User: How does this minibinder sit on its target, the ribonuclease VapC from Actinomycetes?

Target: MNEPLSPALLATNVVIDLGDGLDPNSLPGGALYLSAITLAELSAGVSAAKTADEQGARLRRLQWVESSFVPLPFDAEAARFYGQLYGRIRAAGRQPRRRLADLQIAAIAGAHGWPLVTRNPSDFAGLEKLVTAIGV

Starting design: MERYKEDLKIAEIFLEKLKSGEIDSALVVLLYVDEDGEFAPRLYAVNDPEELARIVEENRKFIKELEERQ

Backbone model:
């Protein structure tokens, strides 16, 4: 009987780095997911590109992402989890995150009971009872 | 369907490379049955040849089942 590893949710900056030489060994083994919020950020990034070469690279990344993942939604359970994360940050005297999308992605991970794979695990310090952050 | 068969062939190549030590890790996209029973792509990170072999074998079964349904 094989023992499935827990799935993990990739933060947007990790998804970007997958195409830019991120060592696959740094990732947790098993199934990897991304969220619809990441898909929205990547889609907006194609329009925001400042050169044709950059736009082409971002479009190729988006196309690969759309063919390789079914994105997880930010549903009502994730929204409730987001409120818990937000409240704990404030109770610890910390400021809300500059990019609320990152906290929404963490909330999706937390609602599933899956770790979040991030370039910035320290952003989630003190939240370990709600979401596990894995630094890459 | 043709895409999923191509993905499986790529995963089989990576499996041989993991076994031989040519690579020490792989990212593979393979057919998966989601919570609704729908076939969908899913990304795996693997560094253990035995784990990739198990995933590949399971994927072969999913593809065979799809071919039987048309």
């Amino acid at each position: 009987m094989n023992e499935p590893l827990s799935p993990a949710l990739l933060a947007t900056n990790v998804v970007i780095d997958l195409g830019d030489g991120l060592d696959p060994n740094s990732l947790p083994g098993g199934a990897l997911y991304l969220s619809a919020i990441t898909l929205a950020e990547l889609s907006a990034g194609v329009s925001a590109a400042k050169t044709a070469d950059e736009q082409g690279a971002r479009l190729r990344r988006l196309q690969w992402v759309e063919s390789s993942f079914v994105p997880l939604p930010f549903d009502a359970e994730a929204a409730r989890f987001y409120g818990q994360l937000y409240g704990r940050i404030r109770a610890a005297g910390r400021q809300p995150r500059r990019r609320l999308a990152d906290l929404q992605i963490a909330a999706i991970a937390g609602a599933h009971g899956w770790p979040l794979v991030t370039r910035n695990p320290s952003d989630f310090a003190g939240l370990e009872k709600l979401v596990t952050a894995i630094g890459v | 369907m043709e895409r999923y068969k191509e993905d499986l062939k790529i995963a089989e190549i990576f499996l041989e490379k993991l076994k031989s030590g040519e690579i020490d890790s792989a990212l593979v996209v393979l057919l998966y049955v989601d919570e609704d029973g729908e076939f969908a792509p899913r990304l795996y990170a693997v560094n253990d040849p035995e784990e990739l072999a198990r995933i590949v074998e399971e994927n072969r079964k999913f593809i065979k089942e799809l071919e039987e349904r048309q």

Model: The binder's second strand pairs with the target's backbone, L43 hydrogen bonding to target L32 and A45 to target G30. The L43 side chain nestles against target L32, W64 and F69, while binder R42 lies across target A31 and Y33. Binder D24, S25 and L27 meet the target around P24 and N25, and binder R3, V29 and P41 meet the helix carrying target S67 and S68.

Every structure and outcome here reflects a prediction of the interface, not a laboratory measurement.

User: What does L43I do to the binder?

Model: It is predicted to diminish binding sharply. Leucine's contacts with target L32, W64 and F69 give way to a complex that cannot be placed reliably. Isoleucine is equally large but branches nearer the backbone, so shape may matter here.

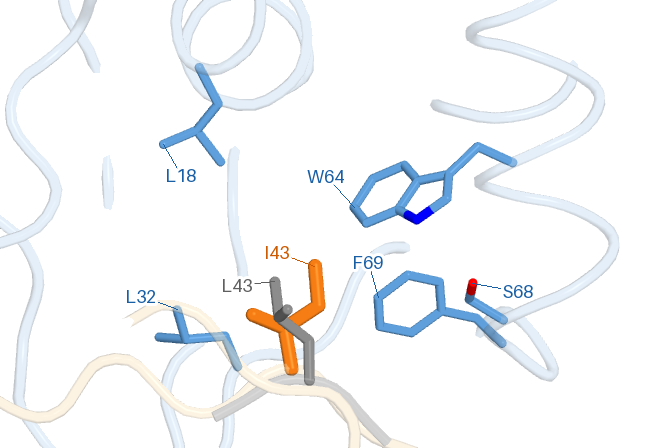
Binder change L43I near target L32, W64 and F69, with the old side chain gray, the new one orange and target residues blue. Each close-up shows one of several predicted models, with close polar atoms joined by dashes; the discussion ignores those that don't recur across predictions.

User: And E51K, in the second helix?

Model: This mutant is expected to be a much weaker binder. The glutamate only grazes target L5, yet with lysine no dependable binding arrangement emerges. The charge is reversed, but the contacts don't explain so large an effect.

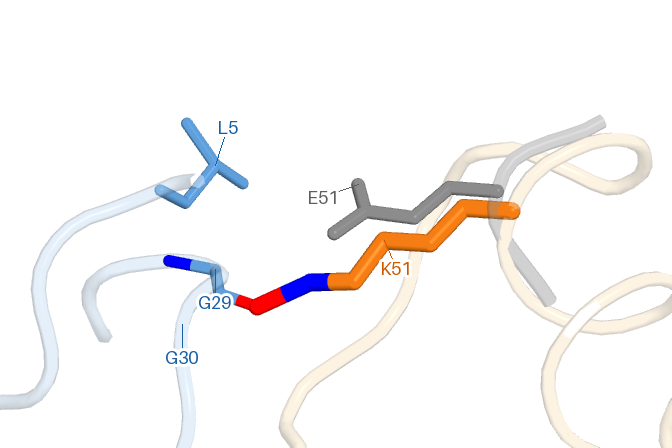
Binder change E51K near target L5, G29 and G30.

User: What about L30A, in the first strand?

Model: It outperforms the starting design in silico and becomes the running best. Neither leucine nor alanine touches the target consistently, and binder R3 loses its packing and hydrogen bond with target S67. The contacts don't account for the gain, though a smaller side chain might let the binder's own fold settle differently.

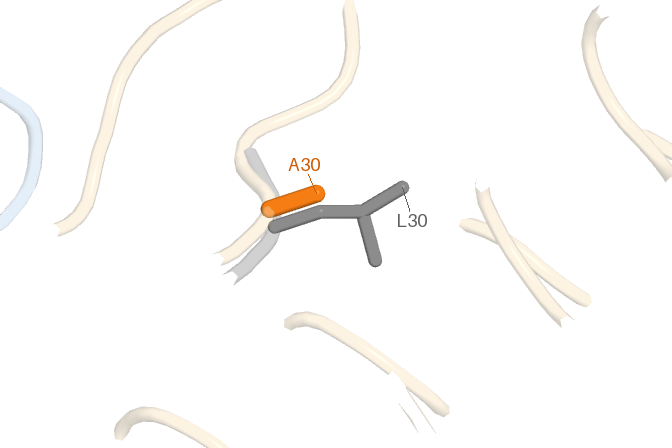
Binder change L30A, with no target residue close enough to draw.

User: With L30A carried forward, how does Y44V fare?

Model: Predicted affinity falls steeply. The tyrosine, in the second strand, rests against target G30 and A31, whereas the valine mutant has no clear placement. Valine generally suits strands, but may be too short to cover this surface as a ring does.

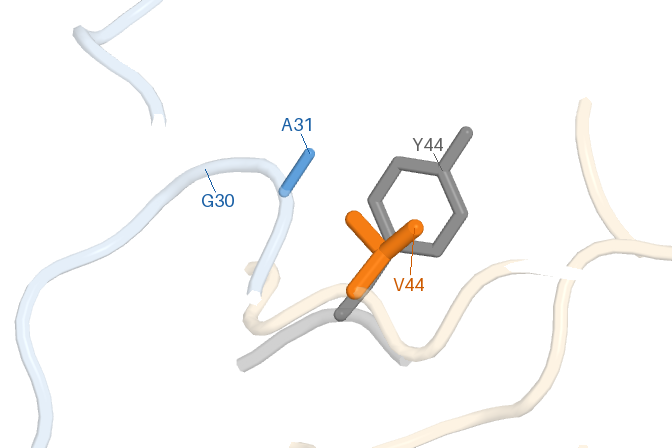
Binder change Y44V beside target G30 and A31.

User: What happens with R42E?

Model: The modelled interaction gets much weaker. Arginine lies against target A31 and Y33 and hydrogen bonds to Y33; with glutamate, the docking becomes uncertain. A shorter, negative side chain is probably a poor partner for that aromatic ring.

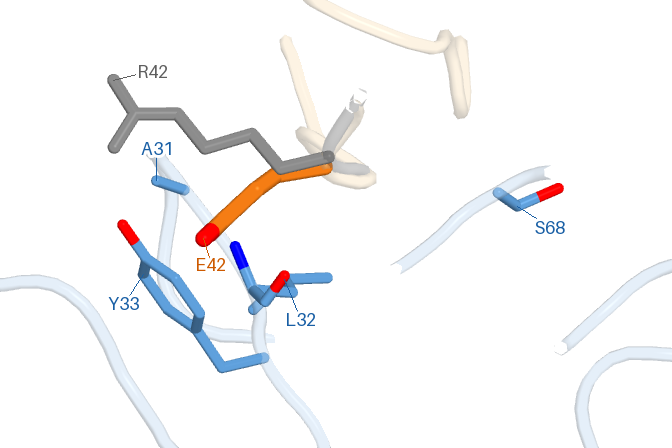
Binder change R42E, laid onto the earlier design's pose, near target A31 and Y33.

User: And R3K, in the first helix?

Model: It is predicted to boost binding, and joins L30A in the running best. Where arginine only brushes target W64 and S67, lysine settles against S67 and hydrogen bonds to target S68. Its amine may be better placed to reach that polar patch.

Binder D24 also ceases to sit close to the like-charged target D23, which could help. Meanwhile, packing is lost between binder S25 and target N25, and between binder A45 and target L27.

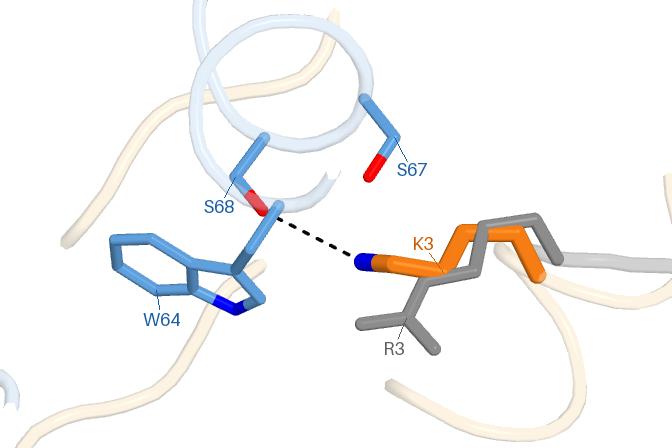
Binder change R3K near target W64, S67 and S68.

User: On that background, what does Y44W do?

Model: It underperforms the running best in silico. Tyrosine here touches target A31, and tryptophan keeps that contact while reaching target M1 and P4. Touching more need not help: chain ends are often mobile and may offer the larger ring little support.

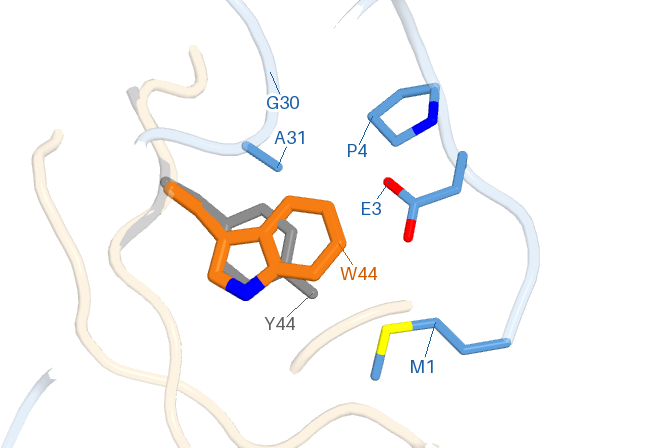
Binder change Y44W near target M1, P4 and A31.

User: How about S25H, in the loop before the first strand?

Model: Predicted affinity is essentially unchanged, so serine stays. Serine touches target P24 and hydrogen bonds to the backbone and side chain of target N25. Histidine touches both residues, bonding to the P24 backbone and the N25 side chain, while binder Y44 gains contact with target L5. It looks like an even trade.

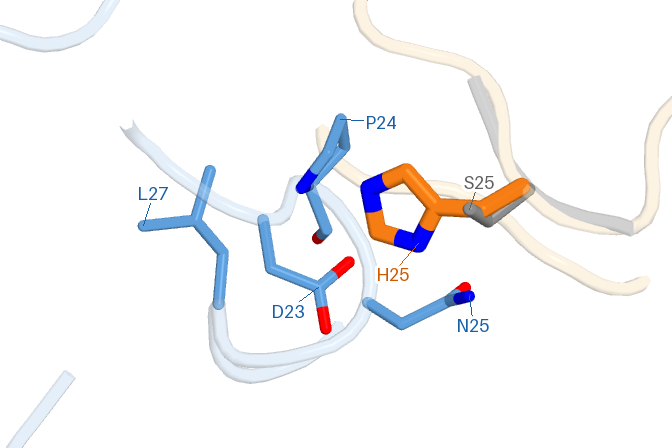
Binder change S25H beside target P24 and N25.

User: What does P41K do?

Model: It is predicted to diminish binding greatly. Proline sits against target S68, and the lysine mutant finds no convincing position on the target. Proline's compact, rigid ring may hold this part of the second strand in a shape that flexible lysine cannot maintain.

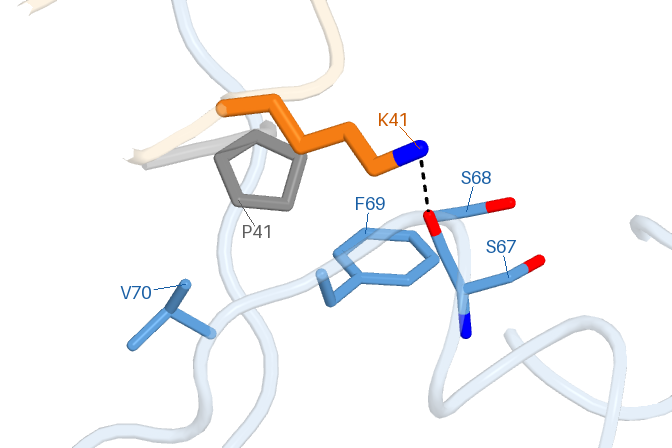
Binder change P41K near target S67, S68, F69 and V70.

User: And R42A?

Model: This is expected to be a far weaker binder. Alanine still touches target A31 and Y33 but cannot make arginine's hydrogen bond to Y33. Elsewhere, binder K3 and D24 lose their hydrogen bonds to target S68 and N25. New packing, including binder Y32 against target A31, apparently does not compensate.

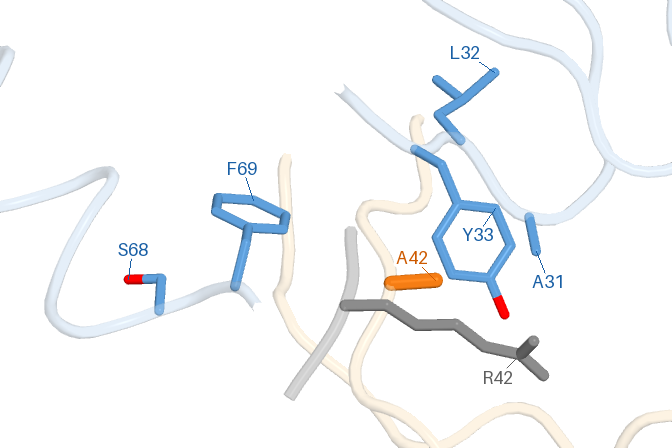
Binder change R42A near target A31, L32 and Y33.

User: How does L43I fare now that L30A and R3K are present?

Model: Predicted affinity again falls sharply. This time isoleucine keeps leucine's backbone bond and its contacts with target L32, W64 and F69. However, binder L27 trades target P24 and L27 for L18, binder S25 loses a hydrogen bond to target N25, and binder D24 approaches the negative target D23. The different branching may unsettle the neighbouring interface.

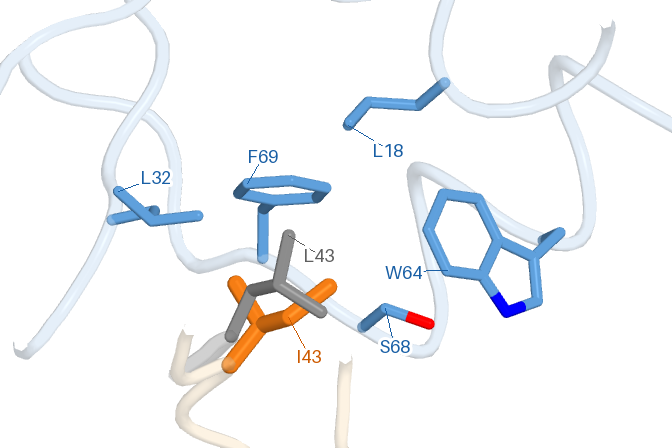
Binder change L43I among target L18, L32, W64 and F69.

User: What about K3E?

Model: The modelled interaction gets weaker. Lysine's packing against target S67 and hydrogen bond to target S68 shrink to a faint touch on S67. Glutamate is shorter, oppositely charged and unable to donate that bond, any of which could contribute.

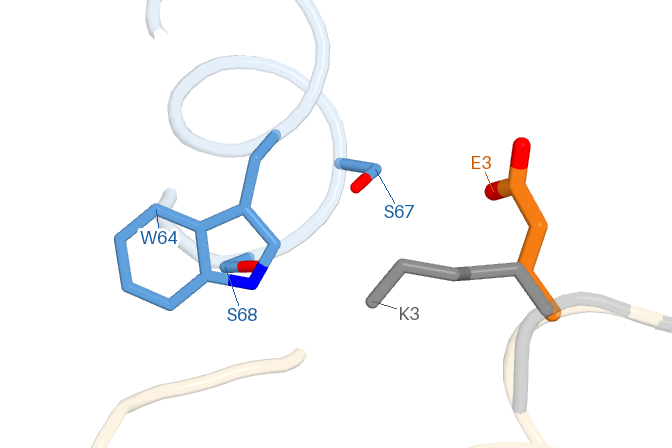
Binder change K3E near target W64, S67 and S68.

User: What happens with R42F?

Model: It underperforms heavily in silico. Arginine's contacts with target A31 and Y33 give way to an ill-defined complex. Phenylalanine could in principle stack on a tyrosine, but it lacks the flexibility and hydrogen bonding that seem useful here.

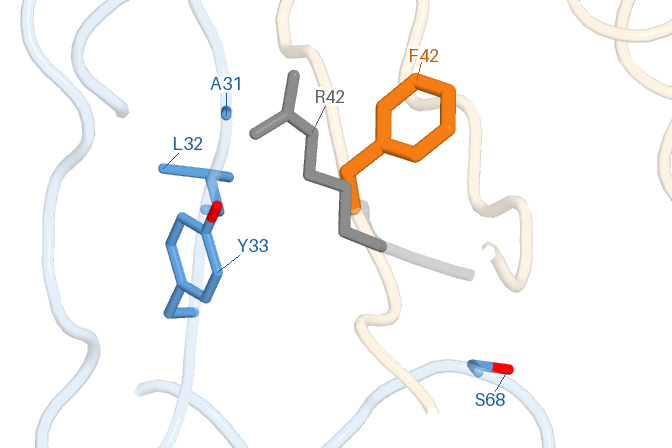
Binder change R42F, laid onto the earlier design's pose, near target A31 and Y33.

User: And R42Q?

Model: Predicted affinity falls, though less than with the earlier replacements here. Like arginine, glutamine lies against target A31 and Y33 and hydrogen bonds to Y33, and it adds a bond to the target L32 backbone. Hydrogen bonding alone therefore seems insufficient; arginine's charge or broad tip may also count.

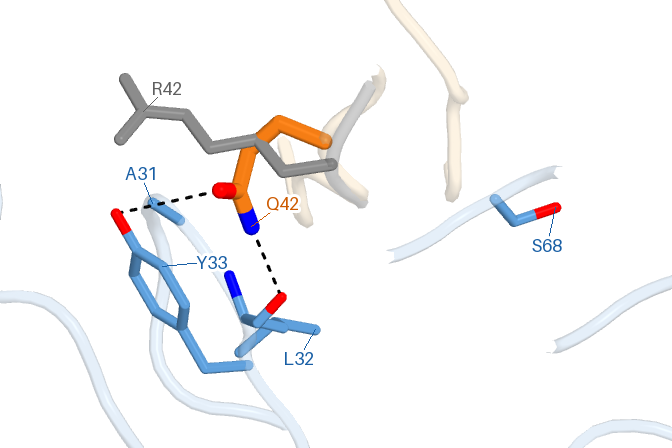
Binder change R42Q beside target A31, L32 and Y33.

User: How does A26P fare, in the first strand?

Model: The mutant is expected to be a much weaker binder. Alanine hardly reaches target P24, yet proline leaves the binder without a trustworthy placement. Proline restricts the backbone and removes its amide hydrogen, so it may distort the strand or the adjoining loop.

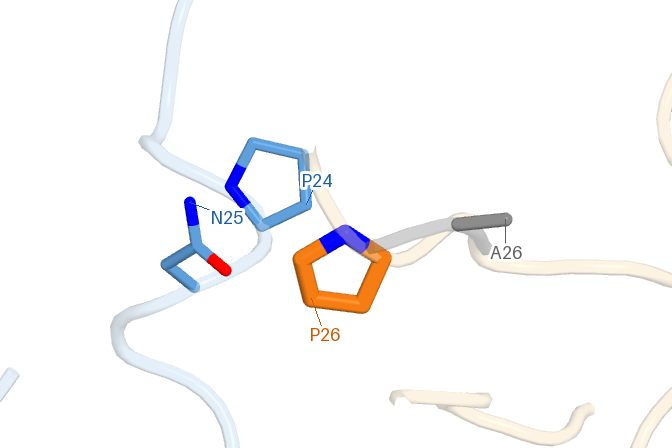
Binder change A26P near target P24 and N25.

User: What does S25N do?

Model: The modelled interaction holds about level, and the running best keeps serine. Asparagine replaces serine's hydrogen bonds to target N25 with packing, and bonds to the target P24 backbone. Binder D24 loses its bond to target N25, and binder L43 its contact with target W64. This loop position appears to accept several polar arrangements.

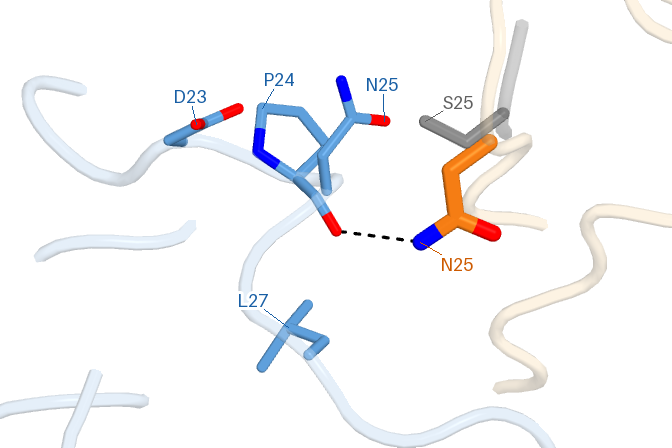
Binder change S25N beside target P24 and N25.

User: What about L43Y?

Model: It is predicted to diminish binding severely. Leucine fits against target L32, W64 and F69, but with tyrosine no reliable complex is found. A bulky ring with a hydroxyl probably suits this hydrophobic patch poorly.

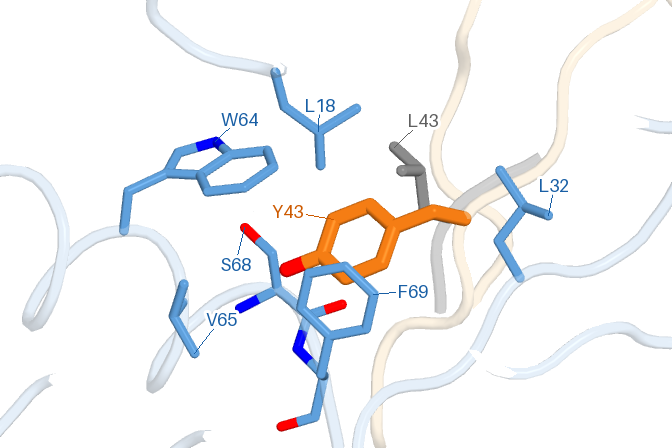
Binder change L43Y, laid onto the earlier design's pose, near target L32, W64 and F69.

User: And L43F?

Model: This mutant also underperforms by a wide margin in silico. Phenylalanine retains leucine's contacts and adds target L18, but binder D24 and S25 each lose a hydrogen bond to target N25, and binder R42 no longer packs against target Y33. Ring bulk seems disruptive even without a hydroxyl.

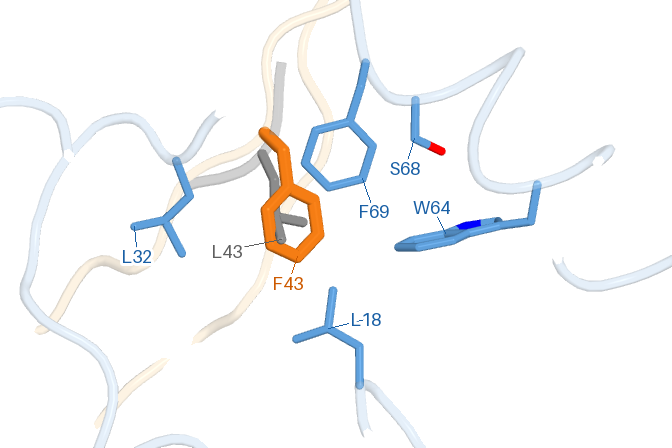
Binder change L43F among target L18, L32, W64 and F69.

User: What happens with R42K?

Model: Predicted affinity falls a long way. Lysine keeps the positive charge, the contacts with target A31 and Y33, and the hydrogen bond to Y33. Binder D24 loses its bond to target N25, while binder P41 gains contact with target S67. These shifts hardly explain the size of the drop, but arginine's flat guanidinium group may suit the tyrosine better than a small amine does.

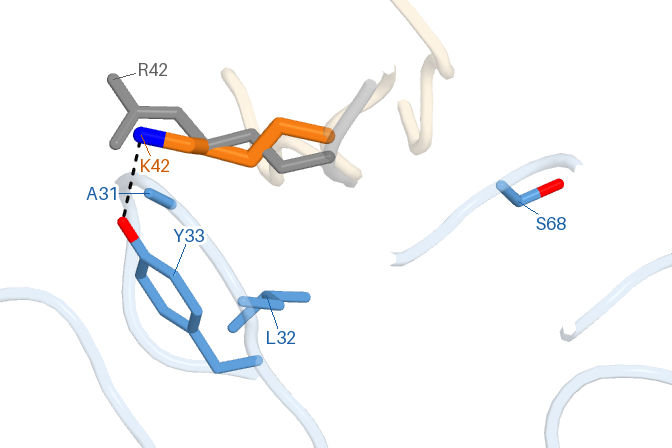
Binder change R42K near target A31, L32 and Y33.

User: Which design is best overall?

Model: It is the one carrying L30A and R3K. It is expected to be a much stronger binder than the starting design, and its interface is predicted with confidence.

Final design: MEKYKEDLKIAEIFLEKLKSGEIDSALVVALYVDEDGEFAPRLYAVNDPEELARIVEENRKFIKELEERQ

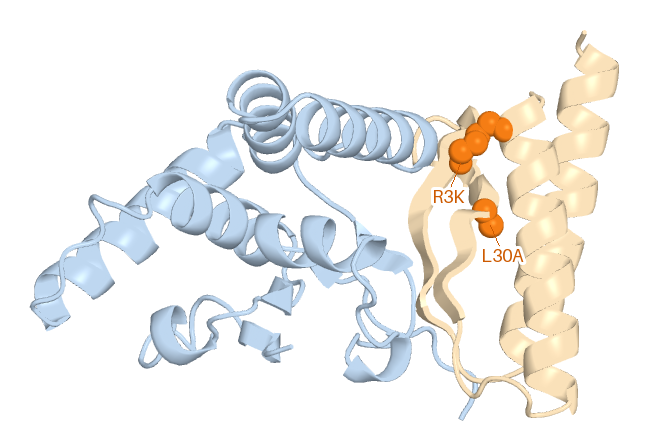
The final complex, with the target pale blue, the binder pale orange and the side chains changed by L30A and R3K as orange spheres.

User: What does this target want from a binder?

Model: The predictions favor a strand that pairs with the backbone of target G30 and L32 and carries closely fitted side chains. On the binder, that means proline at 41 against target S68, arginine at 42 on target Y33, leucine at 43 against target L32, W64 and F69, and tyrosine at 44 over target A31.

Around that strand, they favor lysine at binder position 3 to reach target S67 and S68, and alanine over leucine at 30, away from the interface. Binder position 25 is more forgiving, with serine, histidine and asparagine faring alike beside target P24 and N25.

They disfavor proline at binder position 26, charge reversal at 3, 42 or 51, and changes of size or shape along the pairing strand. Even swaps as mild as L43I and R42K carry a large predicted cost, although they can preserve the local contacts.